# Reading a nanobody interface on dihydrofolate reductase

The target is dihydrofolate reductase from Phycisphaerae, an enzyme of folate metabolism; the sequence may cover just one domain. The binder is a nanobody, and both chains are numbered sequentially, without an antibody numbering scheme.

Target sequence: MRISLIVAAAENHVIGRDGDLPWHLPADLRYFKNTTMGHPVIMGRRTWESFDGGLPGRRCIVLSRNPQLELEGAATAGSLEEAIQMAGEAEELFIAGGGEIYRIAMEQELADRILLTRIHATVEGDATFSPLDPQVWRCDSRDRRDADDRNEYACSFESWLRS

Starting nanobody: EVQLVESGGGLVQTGDSLRLSCAASGSTGSFSNMAWFRQAPGKQRELVARVFRAGLTIYADFAKVRFTISRDTAKQTVYLQMSSLRPEDTAVYYCAVDYGAEEYWGQGTQVTVSS

Co-folded model of the target and the binder:
Amino acid sequence: MRISLIVAAAENHVIGRDGDLPWHLPADLRYFKNTTMGHPVIMGRRTWESFDGGLPGRRCIVLSRNPQLELEGAATAGSLEEAIQMAGEAEELFIAGGGEIYRIAMEQELADRILLTRIHATVEGDATFSPLDPQVWRCDSRDRRDADDRNEYACSFESWLRS
Amino acid sequence: EVQLVESGGGLVQTGDSLRLSCAASGSTGSFSNMAWFRQAPGKQRELVARVFRAGLTIYADFAKVRFTISRDTAKQTVYLQMSSLRPEDTAVYYCAVDYGAEEYWGQGTQVTVSS
Repeated sequence: MRISLIVAAAENHVIGRDGDLPWHLPADLRYFKNTTMGHPVIMGRRTWESFDGGLPGRRCIVLSRNPQLELEGAATAGSLEEAIQMAGEAEELFIAGGGEIYRIAMEQELADRILLTRIHATVEGDATFSPLDPQVWRCDSRDRRDADDRNEYACSFESWLRS
Repeated sequence: EVQLVESGGGLVQTGDSLRLSCAASGSTGSFSNMAWFRQAPGKQRELVARVFRAGLTIYADFAKVRFTISRDTAKQTVYLQMSSLRPEDTAVYYCAVDYGAEEYWGQGTQVTVSS
């Protein structure tokens, strides 16, 4: 089973502000939805709630310490270990934030790949994703997309593999 | 090319213990995770246990109490310590690793538990 982190971060490593994204990038949302289609996805509750209309076509597993939490369109798990076990024997598993979940996944060295959307801007925020150590991670591909009338900032879709 | 060689299988009696080993070769890096699977006759292959690079372990429900997965990074080897074996543990046991973007499997080792 391959485990991939999928994350969008600004040049100053910000991923969120006050529980929200500090940008408007429909192209990144589409990239996320297309990339995770047909695969299990582990996320925090705030990240789940940020998707209007849910995430059809994939098994979403939402981390929560509340054992009574019931979500339409998602399973719940009390820990990252439980969530991985619930993903079963999927060929690929995605981990999609927020910041605490990324931190735990990086500390436990769970990921084989990091799909990083690098947003070419400096933004204010209170959640970050640490820079990737180049002695551990190698950029395998980078695909730049310019800003437009619907996408506030330019970004690059990057694929990072362990060296 | 990564190659995996399982060993330590055999015929044992109910209540016995057995230690499986899987040695990996043909890689220059460590594996993100290493796993044991099993396949009994007429059944689908199922996860037994998985161990991650930093030591996190995942067990199937049937394995949580009786089986212990561990790894030796220096030898690039994963182990499965099986105790209190039962006839229903009779299966071919396979190891698997992820390396690069590929998943690699061994040829399997037979474990047979007699009553």

The site spans the target's N-terminus (M1 to I3), helical residues E81, I84, Q85, E107 and Q108, loop residues E89 and E109 to D112, and strand residues R113, R138, L161 and R162. All structures and binding effects here are computed, and only experiments could confirm them. Each variant makes substitutions in the running best, initially the starting nanobody, and is compared with it.

## R50P and A101M

What happens with proline in CDR2 and methionine in CDR3?

Prediction: R50P with A101M ranks worse. Originally, R50 grazes target M1 and A101 grazes target R2. The variant cannot be placed reliably, and neither substitution can be blamed individually here.

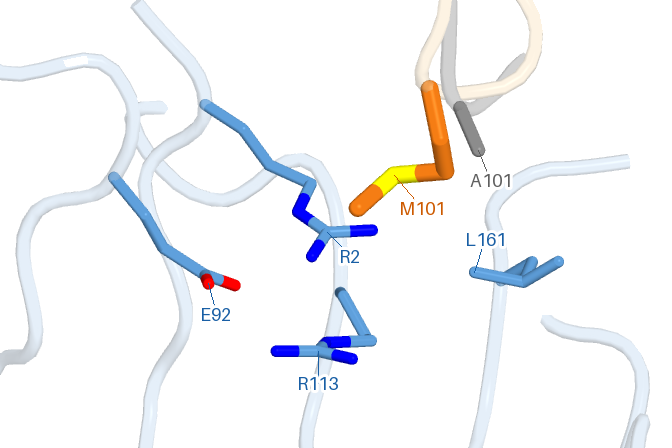
A101M, overlaid on the earlier pose near target R2, R113 and L161, with the old side chain gray, the new one orange and target residues blue. Dashes in these pictures mark polar contacts in a single prediction; some don't hold up in repeat predictions, and the text doesn't count them.

## D98N

How does an amide compare with an acid at CDR3 position 98?

Prediction: Computed binding goes up with D98N, which becomes the running best. Both side chains hydrogen-bond to the backbone of target M1, but aspartate also puts a negative charge near target D112. Asparagine probably helps by keeping the bond without the repulsion.

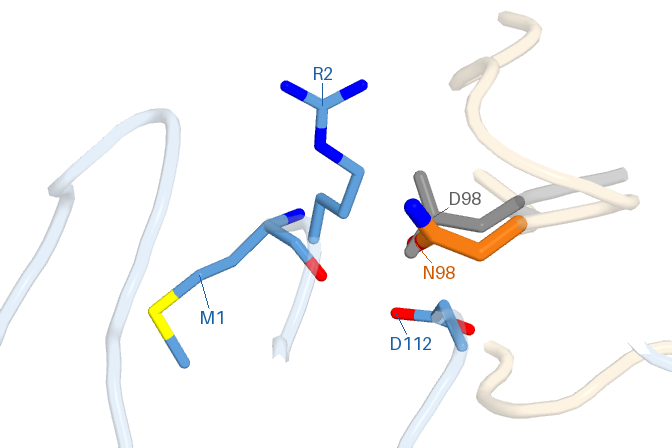
D98N beside target M1, R2 and D112.

## S32R and Y59M

What follows from arginine in CDR1 and methionine in CDR2?

Prediction: S32R with Y59M is a poorer predicted binder. In the running best, S32 hydrogen-bonds to target D112, and the backbone of Y59 to target Q85. Arginine might seem a natural partner for aspartate, but the variant's placement is uncertain and the substitutions' effects cannot be separated.

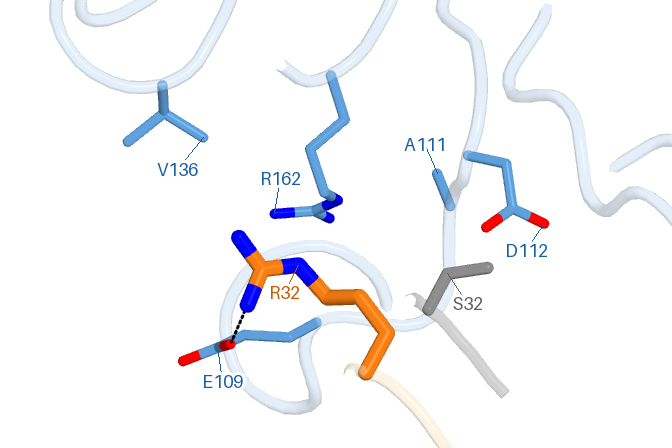
S32R near target E109, D112 and R162.

## R50M and L56H

How does CDR2 respond to methionine and histidine?

Prediction: R50M with L56H ranks far worse. R50 starts out brushing target M1, while L56 rests against target E81. No dependable binding geometry emerges afterward, and either substitution could be responsible.

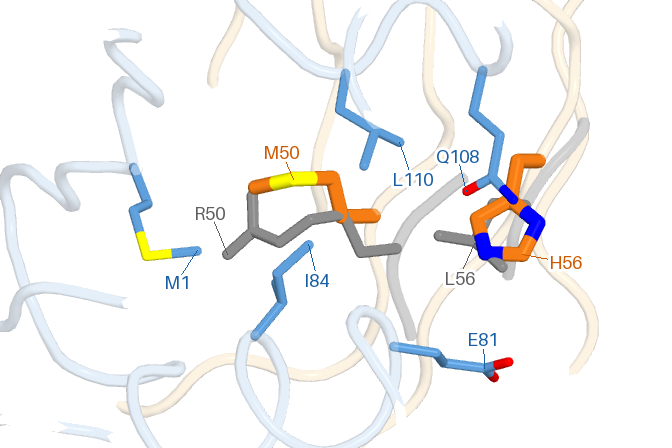
R50M and L56H near target M1, E81, I84 and L110.

## S32G and F52G

What does glycine do in both CDR1 and CDR2?

Prediction: Computed binding goes down sharply with S32G and F52G. They remove the hydroxyl that bonds to target D112 and the ring that lies against target I3, I84 and L110. Either loss, or added backbone flexibility, could explain why the modelled complex becomes unreliable.

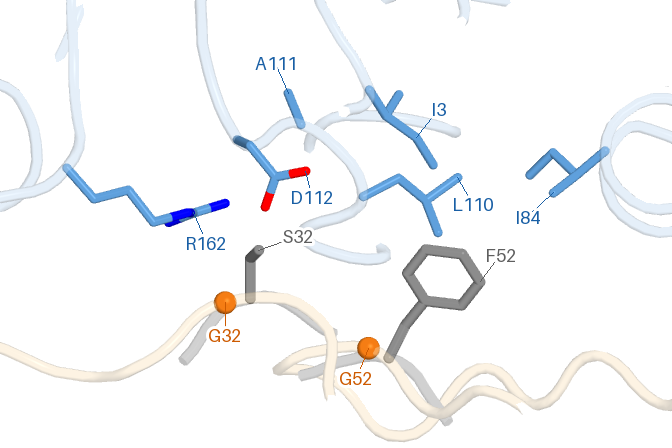
S32G and F52G near target I3, I84, L110 and D112.

## A101E

What does an acid do at CDR3 position 101?

Prediction: A101E ranks about the same and is not kept. Alanine only skims target R2 and L161, whereas glutamate forms a salt bridge with R2 and leans on L161. It also approaches target D140, whose negative charge may cancel the benefit.

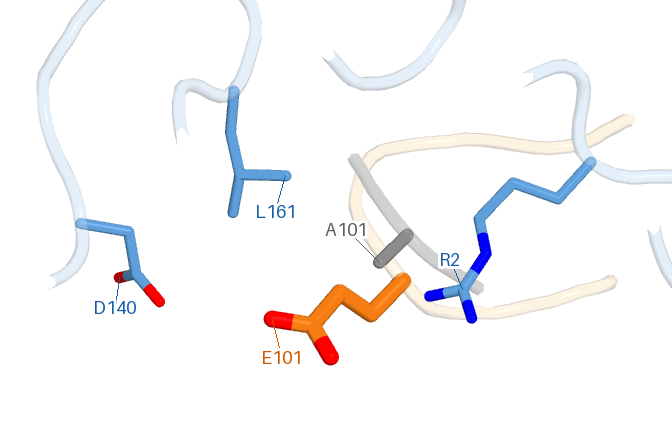
A101E among target R2, D140 and L161.

## L56K

How does lysine fare at CDR2 position 56?

Prediction: L56K is predicted to be very harmful. Leucine lies against target E81, and although lysine offers the opposite charge to that acid, the variant has no trustworthy pose. The position may need nonpolar bulk more than charge pairing.

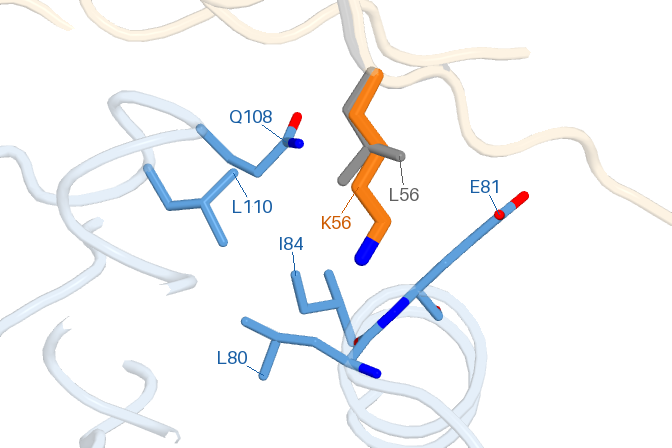
L56K, overlaid on the earlier pose near target E81, I84 and L110.

## F52W

What comes of a larger ring at CDR2 position 52?

Prediction: F52W ranks far better and becomes the running best. Tryptophan keeps phenylalanine's contacts with target I3, I84 and L110 and also reaches target M1, probably covering this hydrophobic patch more fully. Binder L47 gains contact with target E89, and binder L56 with target L110, while binder R53, A54 and I58 lose their packing against target R162, E109 and E81, respectively.

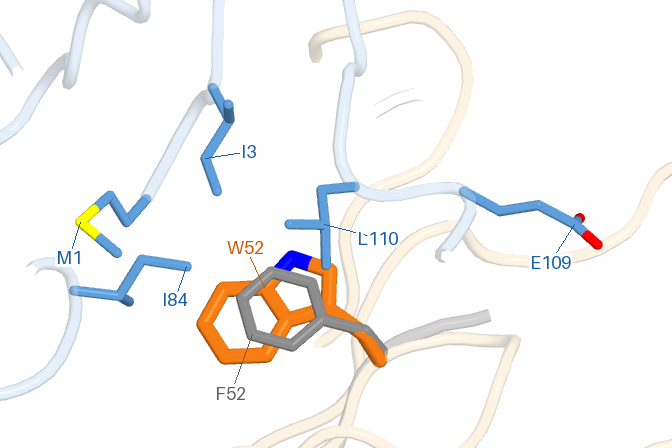
F52W beside target M1, I3, I84 and L110.

## I58T

Can threonine stand in for isoleucine at CDR2 position 58?

Prediction: I58T is a much poorer predicted binder. Isoleucine touches target I84 and Q85, but threonine keeps only Q85, and binder W52 loses target M1. The smaller, more polar side chain probably covers the helix less well.

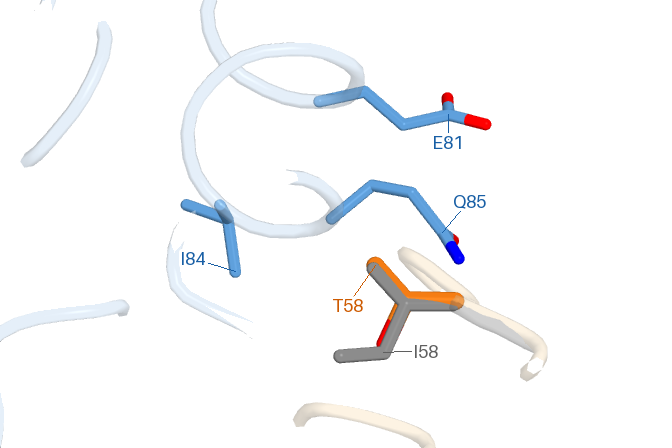
I58T beside target E81, I84 and Q85.

## I58A

How does alanine fare at the same position?

Prediction: Computed binding goes down with I58A. Isoleucine's packing against target I84 and Q85 dwindles to a faint touch on Q85, again suggesting that nonpolar bulk matters. The contacts do not explain why alanine costs less than threonine.

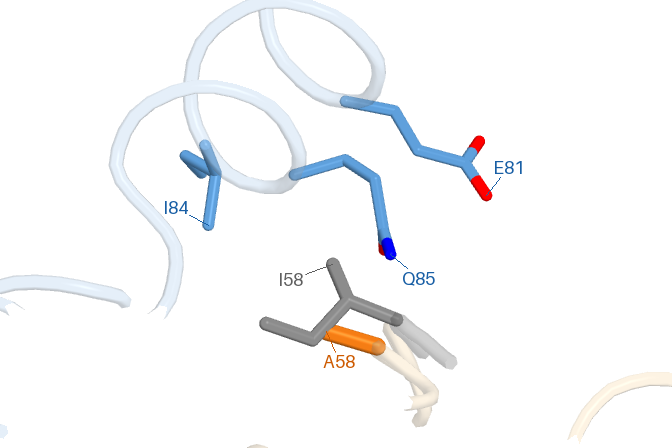
I58A beside target E81, I84 and Q85.

## R50P

What does proline at CDR2 position 50 do alone?

Prediction: R50P ranks far worse. Arginine now sits against target M1, and with proline the nanobody's position becomes uncertain. Besides removing that long side chain, proline restricts the backbone and lacks an amide hydrogen, so it may distort CDR2.

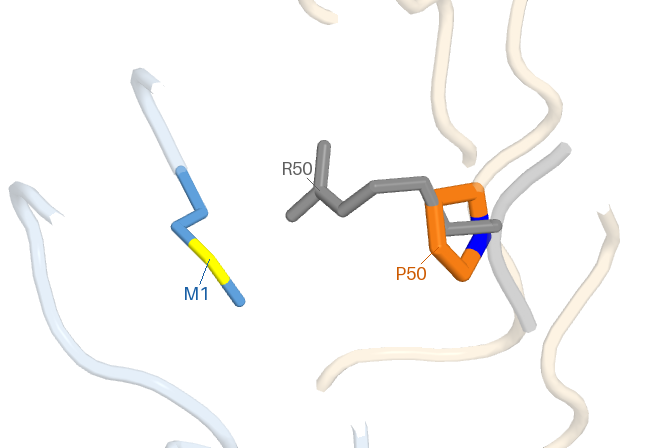
R50P near target M1.

## I58P

What is the effect of proline at position 58?

Prediction: I58P is predicted to be strongly harmful. Proline retains isoleucine's contact with target Q85 but loses target I84, as threonine and alanine do. Binder W52 gains a hydrogen bond to the backbone of target L110, which apparently cannot offset the lost packing or any backbone strain.

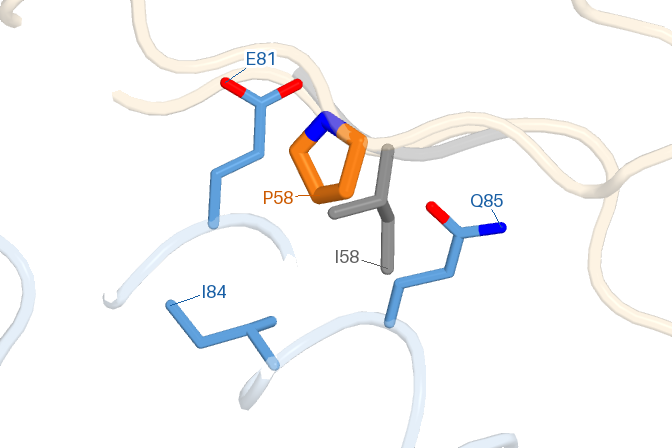
I58P beside target E81, I84 and Q85.

## L56P

How does proline compare with leucine at position 56?

Prediction: Computed binding goes down steeply with L56P. Leucine now spans target E81, I84 and L110, whereas proline meets Q108 and L110. Binder A54 gains target E109, but binder R50 and W52 lose target M1, and binder I58 loses target I84. Leucine's size and nonpolar character may support the surrounding contacts.

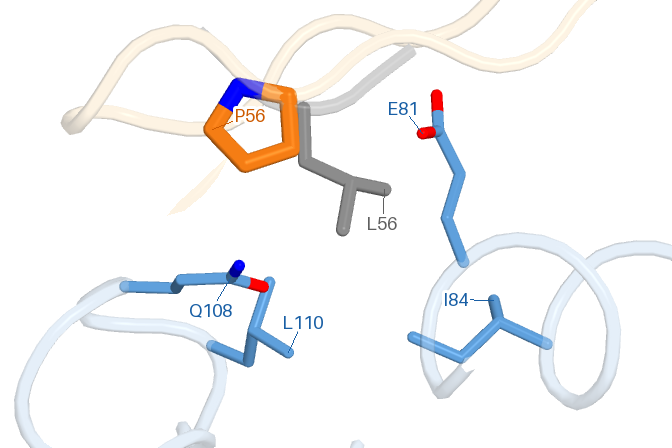
L56P among target E81, I84, Q108 and L110.

## S32T and G100E

What do threonine in CDR1 and glutamate in CDR3 do together?

Prediction: S32T with G100E is a better predicted binder and becomes the running best. Threonine keeps serine's hydrogen bond to target D112 and adds packing against D112 and target R162. Glutamate forms a salt bridge with target R138, where glycine has no lasting contact. Binder F37 also meets target E89, and binder N98 bonds to target D112. Either substitution, or both, could supply the gain.

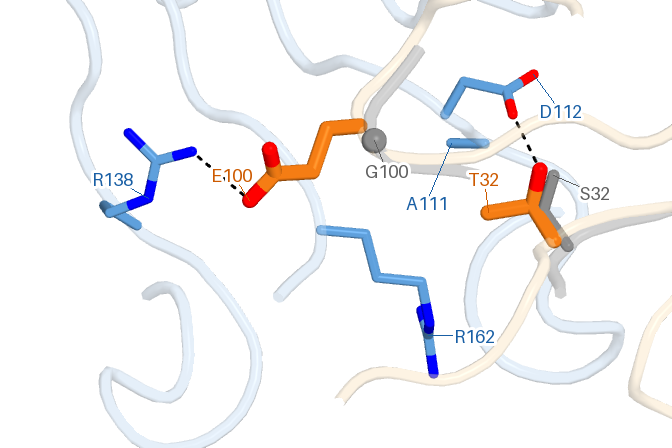
S32T and G100E near target D112, R138 and R162.

## A54T

What does threonine do at CDR2 position 54?

Prediction: A54T ranks worse. Alanine rests on target Q108; threonine adds a hydrogen bond to its backbone and touches target E109. However, binder R53 loses its packing against E109, and binder N98 its bond to target D112. The branched side chain may shift the interface unfavorably.

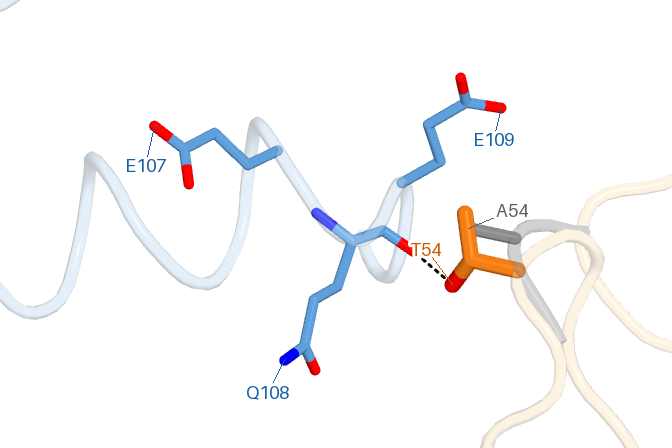
A54T beside target E107, Q108 and E109.

## R53Q

How does glutamine compare with arginine at CDR2 position 53?

Prediction: Computed binding is essentially unchanged by R53Q, so arginine stays. It forms a salt bridge with target E109 but sits near the like charge of target R162. Glutamine hydrogen-bonds to both and still lies against E109, so giving up attraction and repulsion together may balance out.

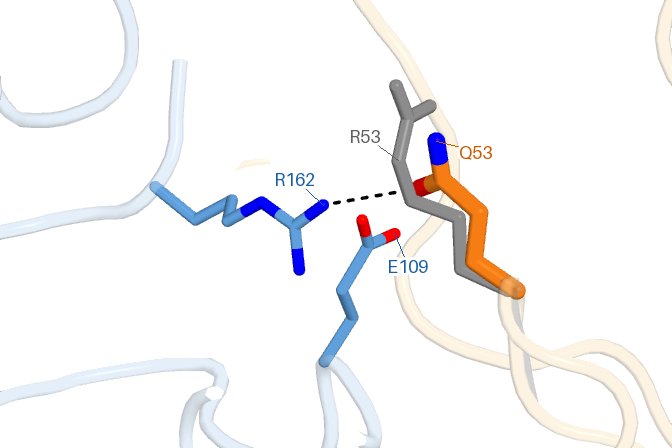
R53Q beside target E109 and R162.

## N33Q

What does a longer amide do at CDR1 position 33?

Prediction: N33Q is predicted to be helpful and becomes the running best. Asparagine hardly reaches target M1 and D112, while glutamine hydrogen-bonds to the M1 backbone and to D112, probably thanks to its extra length. Binder N98 and A101 settle against target D112, and binder W52 bonds to the backbone of target L110. W52 loses target M1 and binder I58 loses target I84, so neither contact appears indispensable.

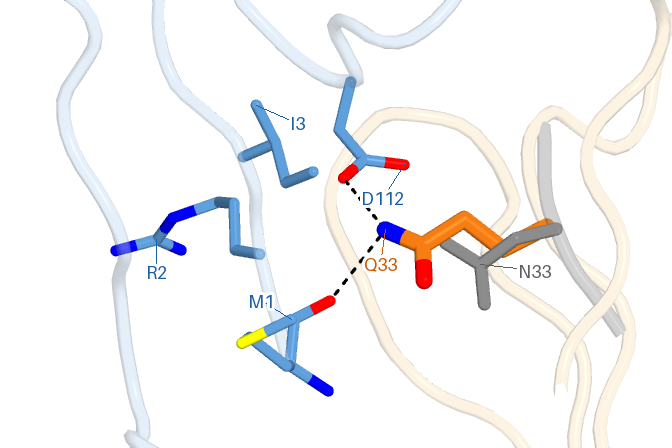
N33Q beside target M1, R2, I3 and D112.

## A54Q

What does glutamine do at position 54?

Prediction: A54Q ranks about level and is not kept. Like alanine in the running best, glutamine touches target Q108 and E109. It adds a hydrogen bond to E109, and binder I58 regains target I84. The contacts do not explain why these additions bring no gain.

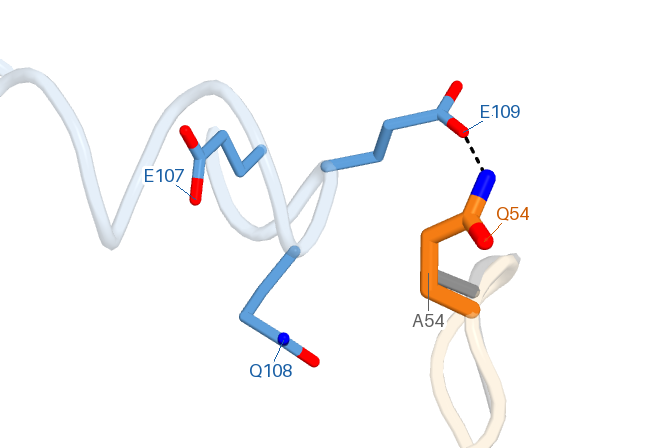
A54Q beside target E107, Q108 and E109.

## What the target wants from a binder

The overall best carries S32T, N33Q, F52W, D98N and G100E. It ranks far better than the start, and its interface is modelled with confidence.

Final nanobody: EVQLVESGGGLVQTGDSLRLSCAASGSTGSFTQMAWFRQAPGKQRELVARVWRAGLTIYADFAKVRFTISRDTAKQTVYLQMSSLRPEDTAVYYCAVNYEAEEYWGQGTQVTVSS

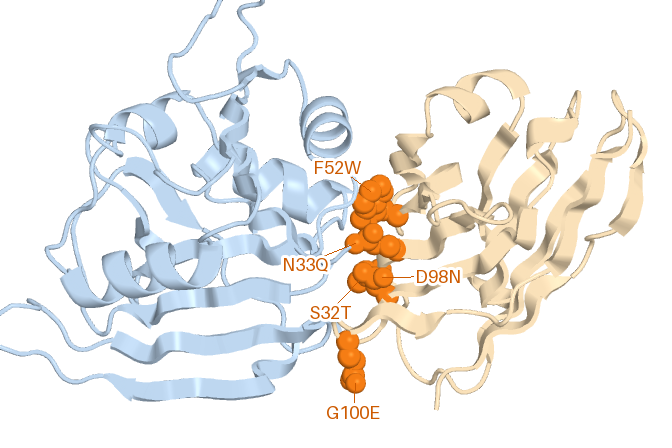
The final complex, with the target pale blue, the binder pale orange and side chains that differ from the start as orange spheres.

The predictions favor a large aromatic at binder position 52, with tryptophan covering target I3, I84 and L110. Beside it, they favor the branched, nonpolar L56 against target E81 and L110, and I58 against target Q85. Binder R50, which pairs with target E89 in the final model, is best retained.

Around target M1 and D112, they favor neutral hydrogen-bonding side chains: glutamine at binder position 33 and asparagine at 98. Threonine at 32, bonded to target D112, and glutamate at 100, paired with target R138, are favored as a combination. Binder positions 53 and 54 tolerate glutamine, and 101 tolerates glutamate, without predicted gain.

The predictions argue against proline at binder positions 50, 56 or 58, lysine at 56, smaller side chains at 58, threonine at 54 and an acid at 98. An added hydrogen bond or salt bridge is not enough to raise computed binding, so weigh each against nearby like charges and the contacts it displaces.